A helical protein surface that mixes nonpolar side chains with charged ones poses an awkward chemical problem. Covering the nonpolar parts releases water and is generally favorable, but any polar group covered along the way loses its own water and needs a replacement partner. An antibody Fv faced this problem on the antitoxin Xre/MbcA/ParS-like toxin-binding domain-containing protein.

Target sequence: MNAAVLNSIARSIEEIERRGGLRGTDIANLTDVSKATVSRWRSGSAKPQPKNELVLADLVYVIKRLEDYYTDEEIRSWLYARHPQLNGERAVDLIHQERTLEVLKVLDRLDSEGYL

Starting Fv: VH: QVQLQQSGPRLVRPSQTLSLTCAISGDSVTSPFSIWSWIRQSPSRGLEWLGRTLLLRQWLNDYAVSVKSRITVNPDTSRNQFTLQLNSVTPEDTALYYCARGSEIDFAFDIWGQGTLVTVSS VL: QSALTQPASVSGSPGQSITISCTGTSSGGVRLAFLSWYQQHPDKAPKVLLYEVSKRASGVSSRFSGSKSGNTASLTISGLQAEDQADYHCSSVGPSYKLVFGGGTKLTVL

Backbone model:
């Protein structure tokens, strides 16, 4: 594994925790691993399986989209809130269920309205 | 070593579809955090980002507003490549076309294809 | 009109330091934290020099450095050499993380 890929994993966890207000336990729950495993990903002493790399990529993308509208604490609150636009579901649950595109469709509508 | 190799026709008639292919070696189109983009360059507009495809748990496509109605960028996992289709071209679409690899983390384009000069004329 | 503005040209003599600016428009929504710089020689594809404002890409000389202040990012080339004569492009993300490029700067050495 080359250094660029390992840097991306550690950087993604940093973005999720600092920008998205999520903690190691939140990441662990979304990837179905232990908090210790997330810590090992952060340090580079372990590498996520490909399916979990994609969860990290999903989270980074959603968090970056939310940064246009919300502060770090608000981003966490948004991800855990139930939204009428998500049919009463939480974004974290949709991401866990591989339904991240439904979350992104809601964000696309905000982007359109925010350009006014 | 990662390389992007472009292919496709260099002359396209107005109103036709411009189609280009970018073959990837040394990396996978499905690599997490990687973004696969098409960028063009002309004297009048300089470098212009056209669109991208990236794999989250599902494929996501994103396009520049200026071409959104006419563009499609598609991954092809079986051939480890991605393609550009730009419909209804005019002479204004004449440009040097590049494919490039970027990152979801920093949005920098660290690997570029060799470029394909496409001329749109009758 | 681009959301990132660069001077059309800059010149310098061998051994000098020169600076190329890249300024985000106030209405463009550009996130300078993700600004990158590319060098392009004639008939060649662009090559990344810097990313995230000041981080050097692998293999790039320490003569290339980057900074930002306010809405302006800067590429500085110290110890200017003939081989530095090229076009230089800045890039970042705007709304919805769509990519934008500056108009490019032609650097002439001597």
């Amino acid at each position: 594994m080359n250094a660029a890929v390992l840097n991306s994993i550690a950087r993604s966890i940093e973005e999720i925790e600092r920008r998205g207000g999520l903690r190691g336990t939140d990441i662990a729950n979304l990837t179905d691993v232990s908090k210790a495993t997330v810590s090992r990903w952060r340090s580079g002493s372990a590498k996520p399986q490909p399916k979990n790399e994609l969860v990290l990529a999903d989270l980074v993308y959603v968090i970056k989209r939310l940064e246009d509208y919300y502060t770090d604490e608000e981003i966490r609150s948004w991800l855990y809130a139930r939204h009428p636009q998500l049919n009463g579901e939480r974004a974290v649950d949709l991401i866990h269920q591989e339904r991240t595109l439904e979350v992104l469709k809601v964000l696309d509508r905000l982007d359109s309205e925010g350009y006014l | 070593q990662v390389q992007l190799q472009q292919s496709g026709p260099r002359l396209v008639r107005p109103s036709q579809t411009l189609s280009l292919t970018c073959a990837i070696s040394g990396d996978s189109v499905t690599s997490p955090f990687s973004i696969w983009s098409w960028i063009r360059q002309s004297p009048s507009r300089g470098l212009e980002w056209l669109g991208r495809t990236l794999l989250l748990r599902q494929w996501l496509n994103d396009y520049a507003v200026s071409v959104k109605s006419r563009i499609t960028v598609n991954p092809d996992t079986s051939r480890n490549q991605f393609t550009l289709q730009l419909n209804s071209v005019t002479p204004e679409d004449t440009a040097l076309y590049y494919c490039a690899r970027g990152s979801e983390i920093d949005f920098a384009f660290d690997i570029w294809g060799q470029g394909t000069l496409v001329t749109v004329s009758s | 009109q681009s959301a990132l503005t660069q001077p059309a040209s800059v010149s310098g003599s061998p051994g000098q330091s020169i600076t190329i600016s890249c300024t985000g428009t106030s209405s463009g929504g550009v996130r300078l934290a993700f600004l990158s710089w590319y060098q392009q020689h004639p008939d060649k594809a662009p090559k990344v020099l810097l990313y995230e404002v000041s981080k050097r890409a692998s293999g790039v000389s320490s003569r290339f450095s980057g900074s930002k202040s306010g809405n302006t990012a800067s590429l500085t080339i110290s110890g200017l050499q003939a081989e530095d004569q090229a076009d230089y492009h800045c890039s970042s993300v705007g709304p919805s993380y769509k990519l934008v490029f500056g108009g490019g700067t032609k650097l002439t050495v001597l």

All structures and binding outcomes described here came from computational prediction, and none was measured. Antibody residues carry H: for the heavy chain or L: for the light chain, while target residues have no prefix. Numbering runs sequentially along each chain and follows no antibody convention. Each design was made from, and compared with, the working design, meaning the best one up to that point.

The first design, H:L55T + H:E104R, performed about as well in silico as the starting Fv, which remained the working design. In CDR-H2, H:L55 had rested against L54, whereas the shorter threonine found no lasting partner. In CDR-H3, H:E104 had lain against A57 and V60 and made a hydrogen bond to the backbone of Y61, but arginine only grazed these residues, D58 and K64. The antibody also shifted on the target, and several neighboring CDR-H2 contacts disappeared. These losses did not explain the level result, and the effects of the two mutations could not be separated.

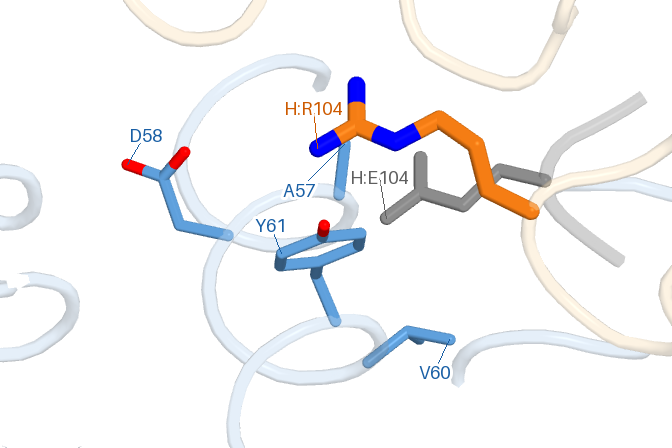
H:E104R beside A57, D58, V60 and Y61, with the old side chain in gray, the new one in orange and target residues in blue. Each close-up shows one of several predicted models, with close polar atoms joined by dashes; the text goes by what most predictions agree on, which may be fewer bonds.

For H:E104I, the predicted effect was positive. Isoleucine gave up the glutamate's hydrogen bond but kept the contacts with A57 and V60 and also leaned against Y61. These residues lie about a helical turn apart and form a largely nonpolar patch. A branched hydrocarbon probably suited it because it could cover the patch without the cost of pulling a charge out of water, a cost that glutamate and arginine would both face. The mutation entered the working design.

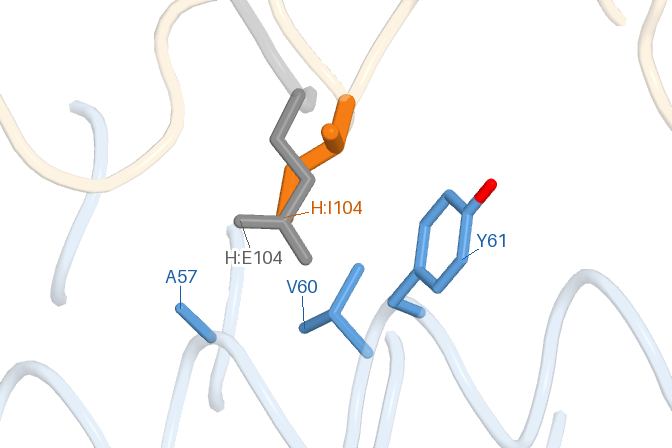
H:E104I with target residues A57, V60 and Y61.

H:L56D had a neutral predicted effect and was not kept. This CDR-H2 leucine had touched A57 and Y61. Aspartate stayed against Y61 but exchanged A57 for D58, bringing two negative charges close together. Such an arrangement is usually unfavorable, so the contacts left the absence of a penalty unexplained.

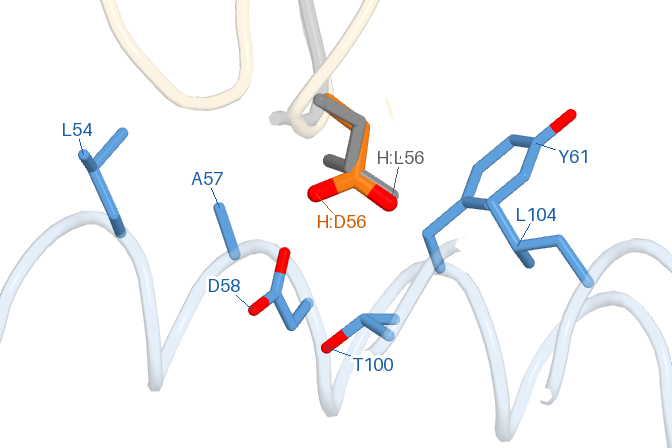
H:L56D among target residues L54, A57, D58 and Y61.

The design carrying L:Y97L outperformed the working design in silico by a large margin and took its place. In CDR-L3, the tyrosine had lain along K64, with hydrogen bonds to that residue's backbone and to E67. Leucine could form neither bond, and instead nestled among Y61, K64 and R65. Lysine and arginine are charged only at their tips, and their hydrocarbon stems can join an aromatic ring in lining a nonpolar seat. A better fit there plausibly outweighed the lost hydrogen bonds, which often contribute little when water can supply them too. Heavy-chain contacts changed as well: H:R52 gained a hydrogen bond to Y61, for example, while the salt bridges from H:R57 to D58 and from H:D106 to R11 opened.

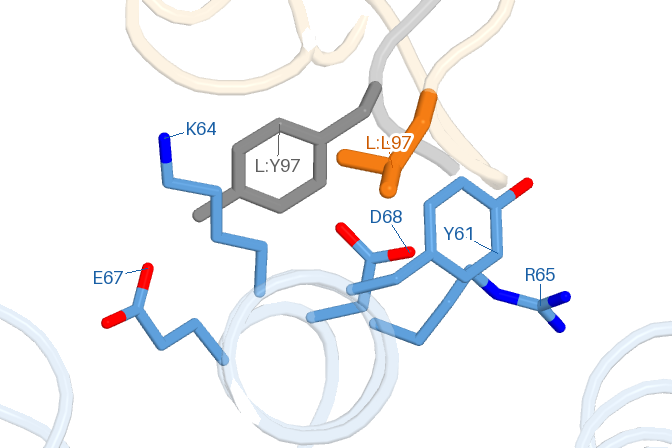
L:Y97L with target residues Y61, K64, R65, E67 and D68.

L:K55W made no appreciable difference in silico. The CDR-L2 lysine had been near the similarly charged R11, and tryptophan removed that pairing without establishing a contact of its own. Elsewhere, L:F34 reached R19, while L:E52 came near another acid, E15. A large hydrophobic side chain generally helps only if it has a surface to cover, and this one apparently had none. The lysine stayed.

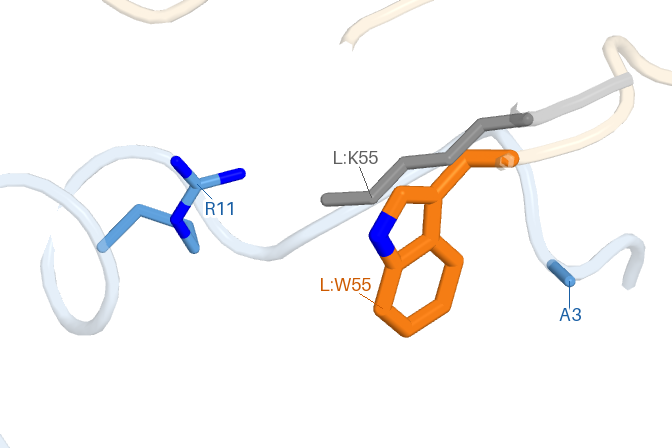
L:K55W with target residues A3 and R11.

With H:I105V + L:R31K, the predicted effect was again neutral, and neither mutation was carried forward. Valine preserved the CDR-H3 isoleucine's contacts with R11 and S12, along with the hydrogen bond from its own backbone to K64. In CDR-L1, L:R31 had formed salt bridges with E67 and D68 and a hydrogen bond to the K64 backbone. Lysine still touched E67, but of those polar interactions it retained only the bridge to D68. Both mutations conserved the character of the side chain, which may have been enough.

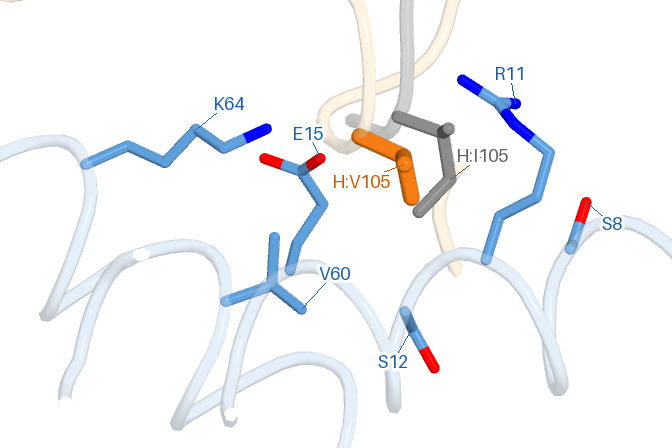
H:I105V near target residues S8, R11, S12 and K64.

H:P32G matched the working design in silico and was set aside. The CDR-H1 proline had sat against E53 and L54, whereas glycine merely brushed L54. Exchanging the most constrained residue for the most flexible one with so little consequence suggested that neither the ring's contacts nor its rigidity mattered much.

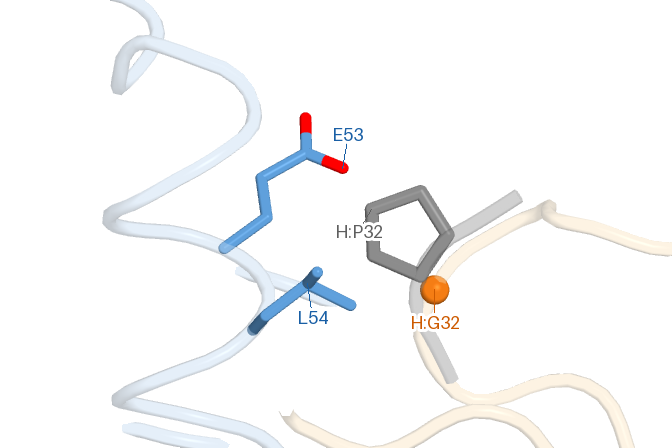
H:P32G beside target residues E53 and L54.

At the next position along, H:F33H underperformed in silico, so phenylalanine was retained. Its ring had spanned two helical segments, touching S8, I9 and S12 on one and L56 and A57 on the other. Histidine made a hydrogen bond to S12 and stayed against A57, but lost the rest. The likely reason for the decline was that a smaller, more polar ring left I9 and L56 less well covered, and the new hydrogen bond did not repay that loss.

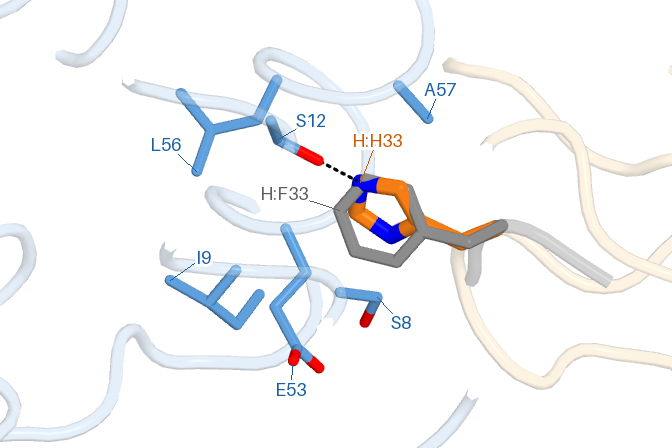
H:F33H among target residues S8, I9, S12, L56 and A57.

L:K55N left the prediction essentially unchanged and was not adopted. Like tryptophan, asparagine removed the positive charge near R11 and made no persistent contact with the target. Farther away, H:R57 picked up a salt bridge to D58 and a hydrogen bond to the backbone of target residue H96. Since two very different replacements gave the same outcome, any repulsion between L:K55 and R11 was probably slight.

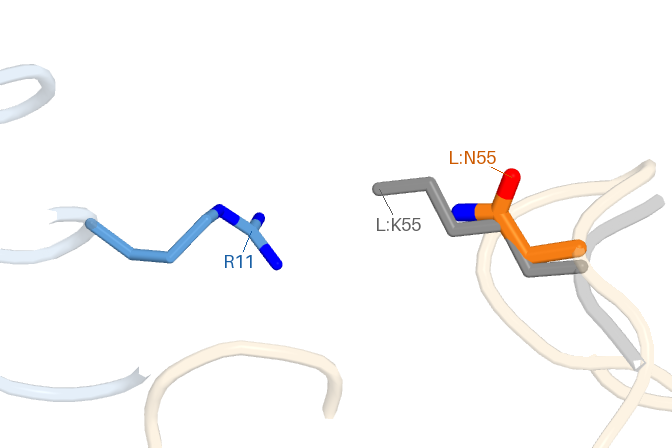
L:K55N with target residue R11.

The predicted effect of H:R57K was neutral, and arginine stayed in place. In CDR-H2 it had touched L54, V55, D58 and E98, forming a salt bridge with E98 and a hydrogen bond from its backbone to D58. Lysine reproduced all of this and added a hydrogen bond to the backbone of K51. A long, positively charged side chain of either kind seemed to suit this acidic neighborhood.

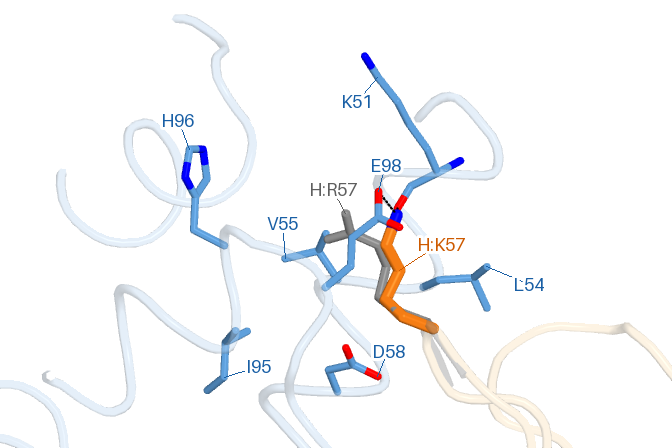
H:R57K among target residues K51, L54, V55, D58 and E98.

H:P32S neither outperformed nor underperformed the working design in silico, and it was dropped. Serine stayed against E53 and added a hydrogen bond to it, but lost the proline's contact with L54, while H:L56 parted from D58. Taken with the glycine result, this pointed to a tolerant position where an extra hydrogen bond brought no net benefit.

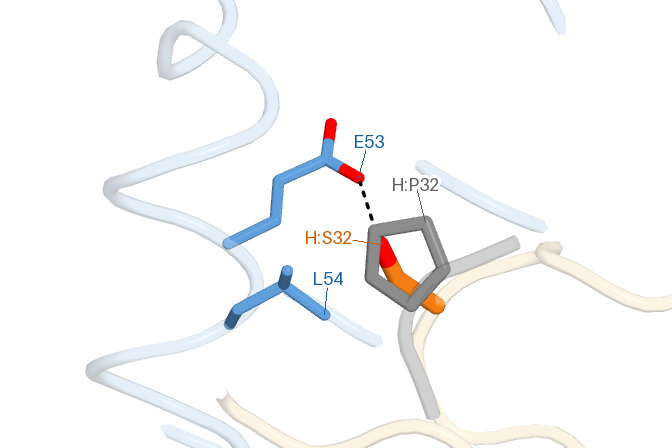
H:P32S beside target residues E53 and L54.

L:A33D + L:F34Y had a positive predicted effect, and both CDR-L1 mutations joined the working design. The alanine had made no consistent contact, whereas aspartate formed a salt bridge with R19. Tyrosine preserved the phenylalanine's contact with K64, lay against R19, and made hydrogen bonds to both R19 and E67. The pair probably helped by adding complementary polar groups while keeping the aromatic ring, although neither mutation was tested alone and neither could be given the credit. In the heavy chain, H:R57 regained D58 as a salt-bridge partner and H:I104 came against Y61 again, while H:R52 lost its hydrogen bond to Y61 and H:P32 and H:L55 left L54.

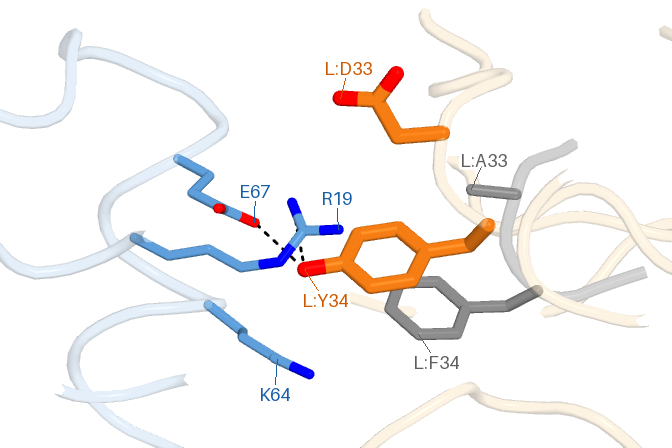
L:A33D + L:F34Y with target residues R19, K64 and E67.

H:I105F + L:R31N came out level with the new working design in silico and was not kept. The isoleucine had been touching S8 and R11, with its backbone bonded to K64. Phenylalanine maintained these contacts, extended to S12 and V60, and added a hydrogen bond from its backbone to R11. Asparagine, meanwhile, lost the arginine's hold on K64, E67 and D68. From this design alone, a gain canceling a loss could not be told apart from two mutations that each did little.

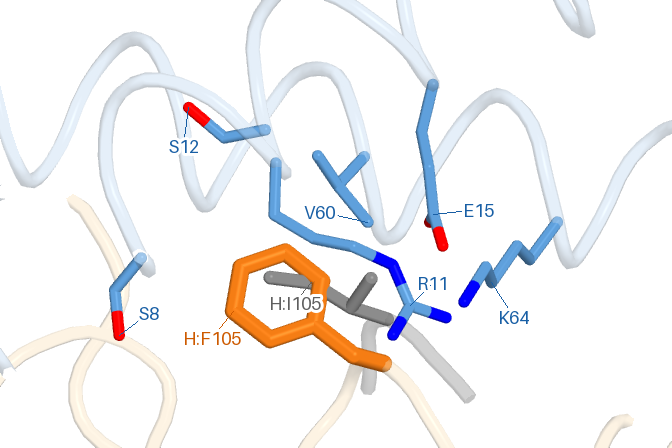
H:I105F in the paired design, near target residues S8, R11, S12, V60 and K64.

On its own, H:I105F also had a neutral predicted effect, and isoleucine remained. The ring again reached S12 and the backbone again bonded to R11, although the V60 contact was absent. As in the paired design, contacts elsewhere were traded, with Y61 gaining H:R52 and losing H:I104. The position appeared to have room for a larger hydrophobic side chain without rewarding it.

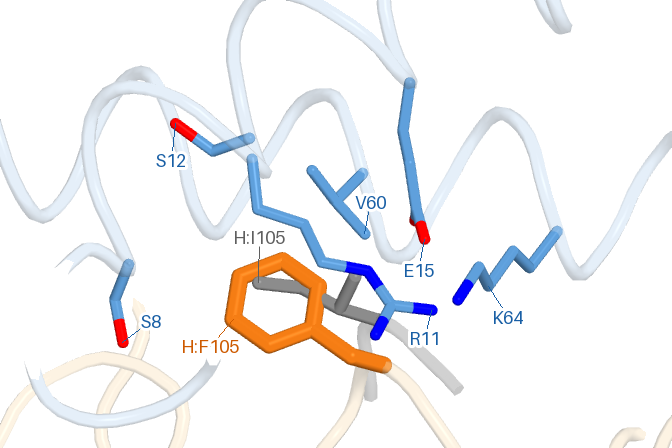
H:I105F alone, near target residues S8, R11, S12, V60 and K64.

L:R31N by itself produced no clear change in silico and was not retained. Asparagine only skimmed E67, giving up the salt bridges to E67 and D68 and the hydrogen bond to the K64 backbone. This argued against cancellation in the paired design, since each mutation was neutral separately. The arginine's salt bridges may have returned little more than the cost of taking their charges out of water.

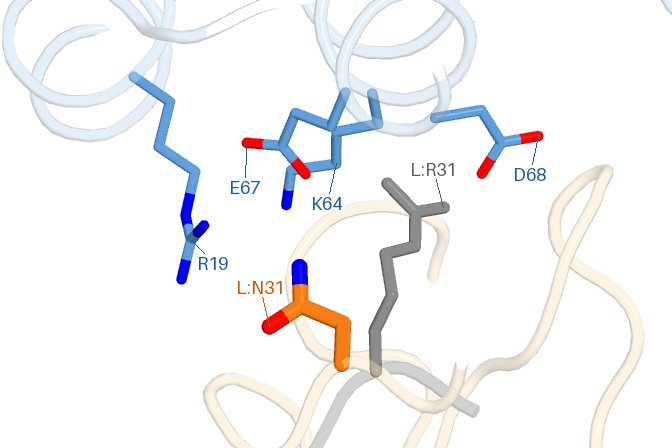
L:R31N with target residues R19, K64, E67 and D68.

The best design overall carried H:E104I + L:A33D + L:F34Y + L:Y97L. It far outperformed the starting Fv in silico, and its interface was predicted with confidence.

Final Fv: VH: QVQLQQSGPRLVRPSQTLSLTCAISGDSVTSPFSIWSWIRQSPSRGLEWLGRTLLLRQWLNDYAVSVKSRITVNPDTSRNQFTLQLNSVTPEDTALYYCARGSIIDFAFDIWGQGTLVTVSS VL: QSALTQPASVSGSPGQSITISCTGTSSGGVRLDYLSWYQQHPDKAPKVLLYEVSKRASGVSSRFSGSKSGNTASLTISGLQAEDQADYHCSSVGPSLKLVFGGGTKLTVL

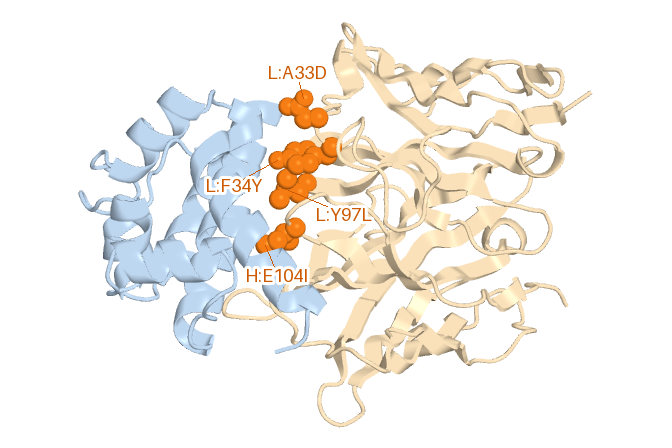
The whole final complex, with the target in pale blue, the antibody in pale orange and the side chains that differ from the start as orange spheres.

The predictions favored, above all, nonpolar coverage of the target's helical face from A57 to R65. That meant branched aliphatic side chains at H:104, against A57, V60 and Y61, and at L:97, against Y61, K64 and R65, together with phenylalanine at H:33 to span I9, L56 and A57. Next to this patch, they favored aspartate at L:33 combined with tyrosine at L:34, engaging R19 and E67. Arginine and lysine served equally at H:57 near D58 and E98, and H:105 accepted hydrophobic side chains of several sizes.

The predictions argued against a smaller polar ring at H:33, a return to glutamate at H:104 or a return to tyrosine at L:97, even though each of those residues offered hydrogen bonding. They were largely indifferent to the replacements tried at H:32, H:56, L:31 and L:55. On this surface, added polar interactions were favored only in a design that also preserved the existing nonpolar contact, and a hydrogen bond or salt bridge in a model was not by itself a sign of stronger predicted binding.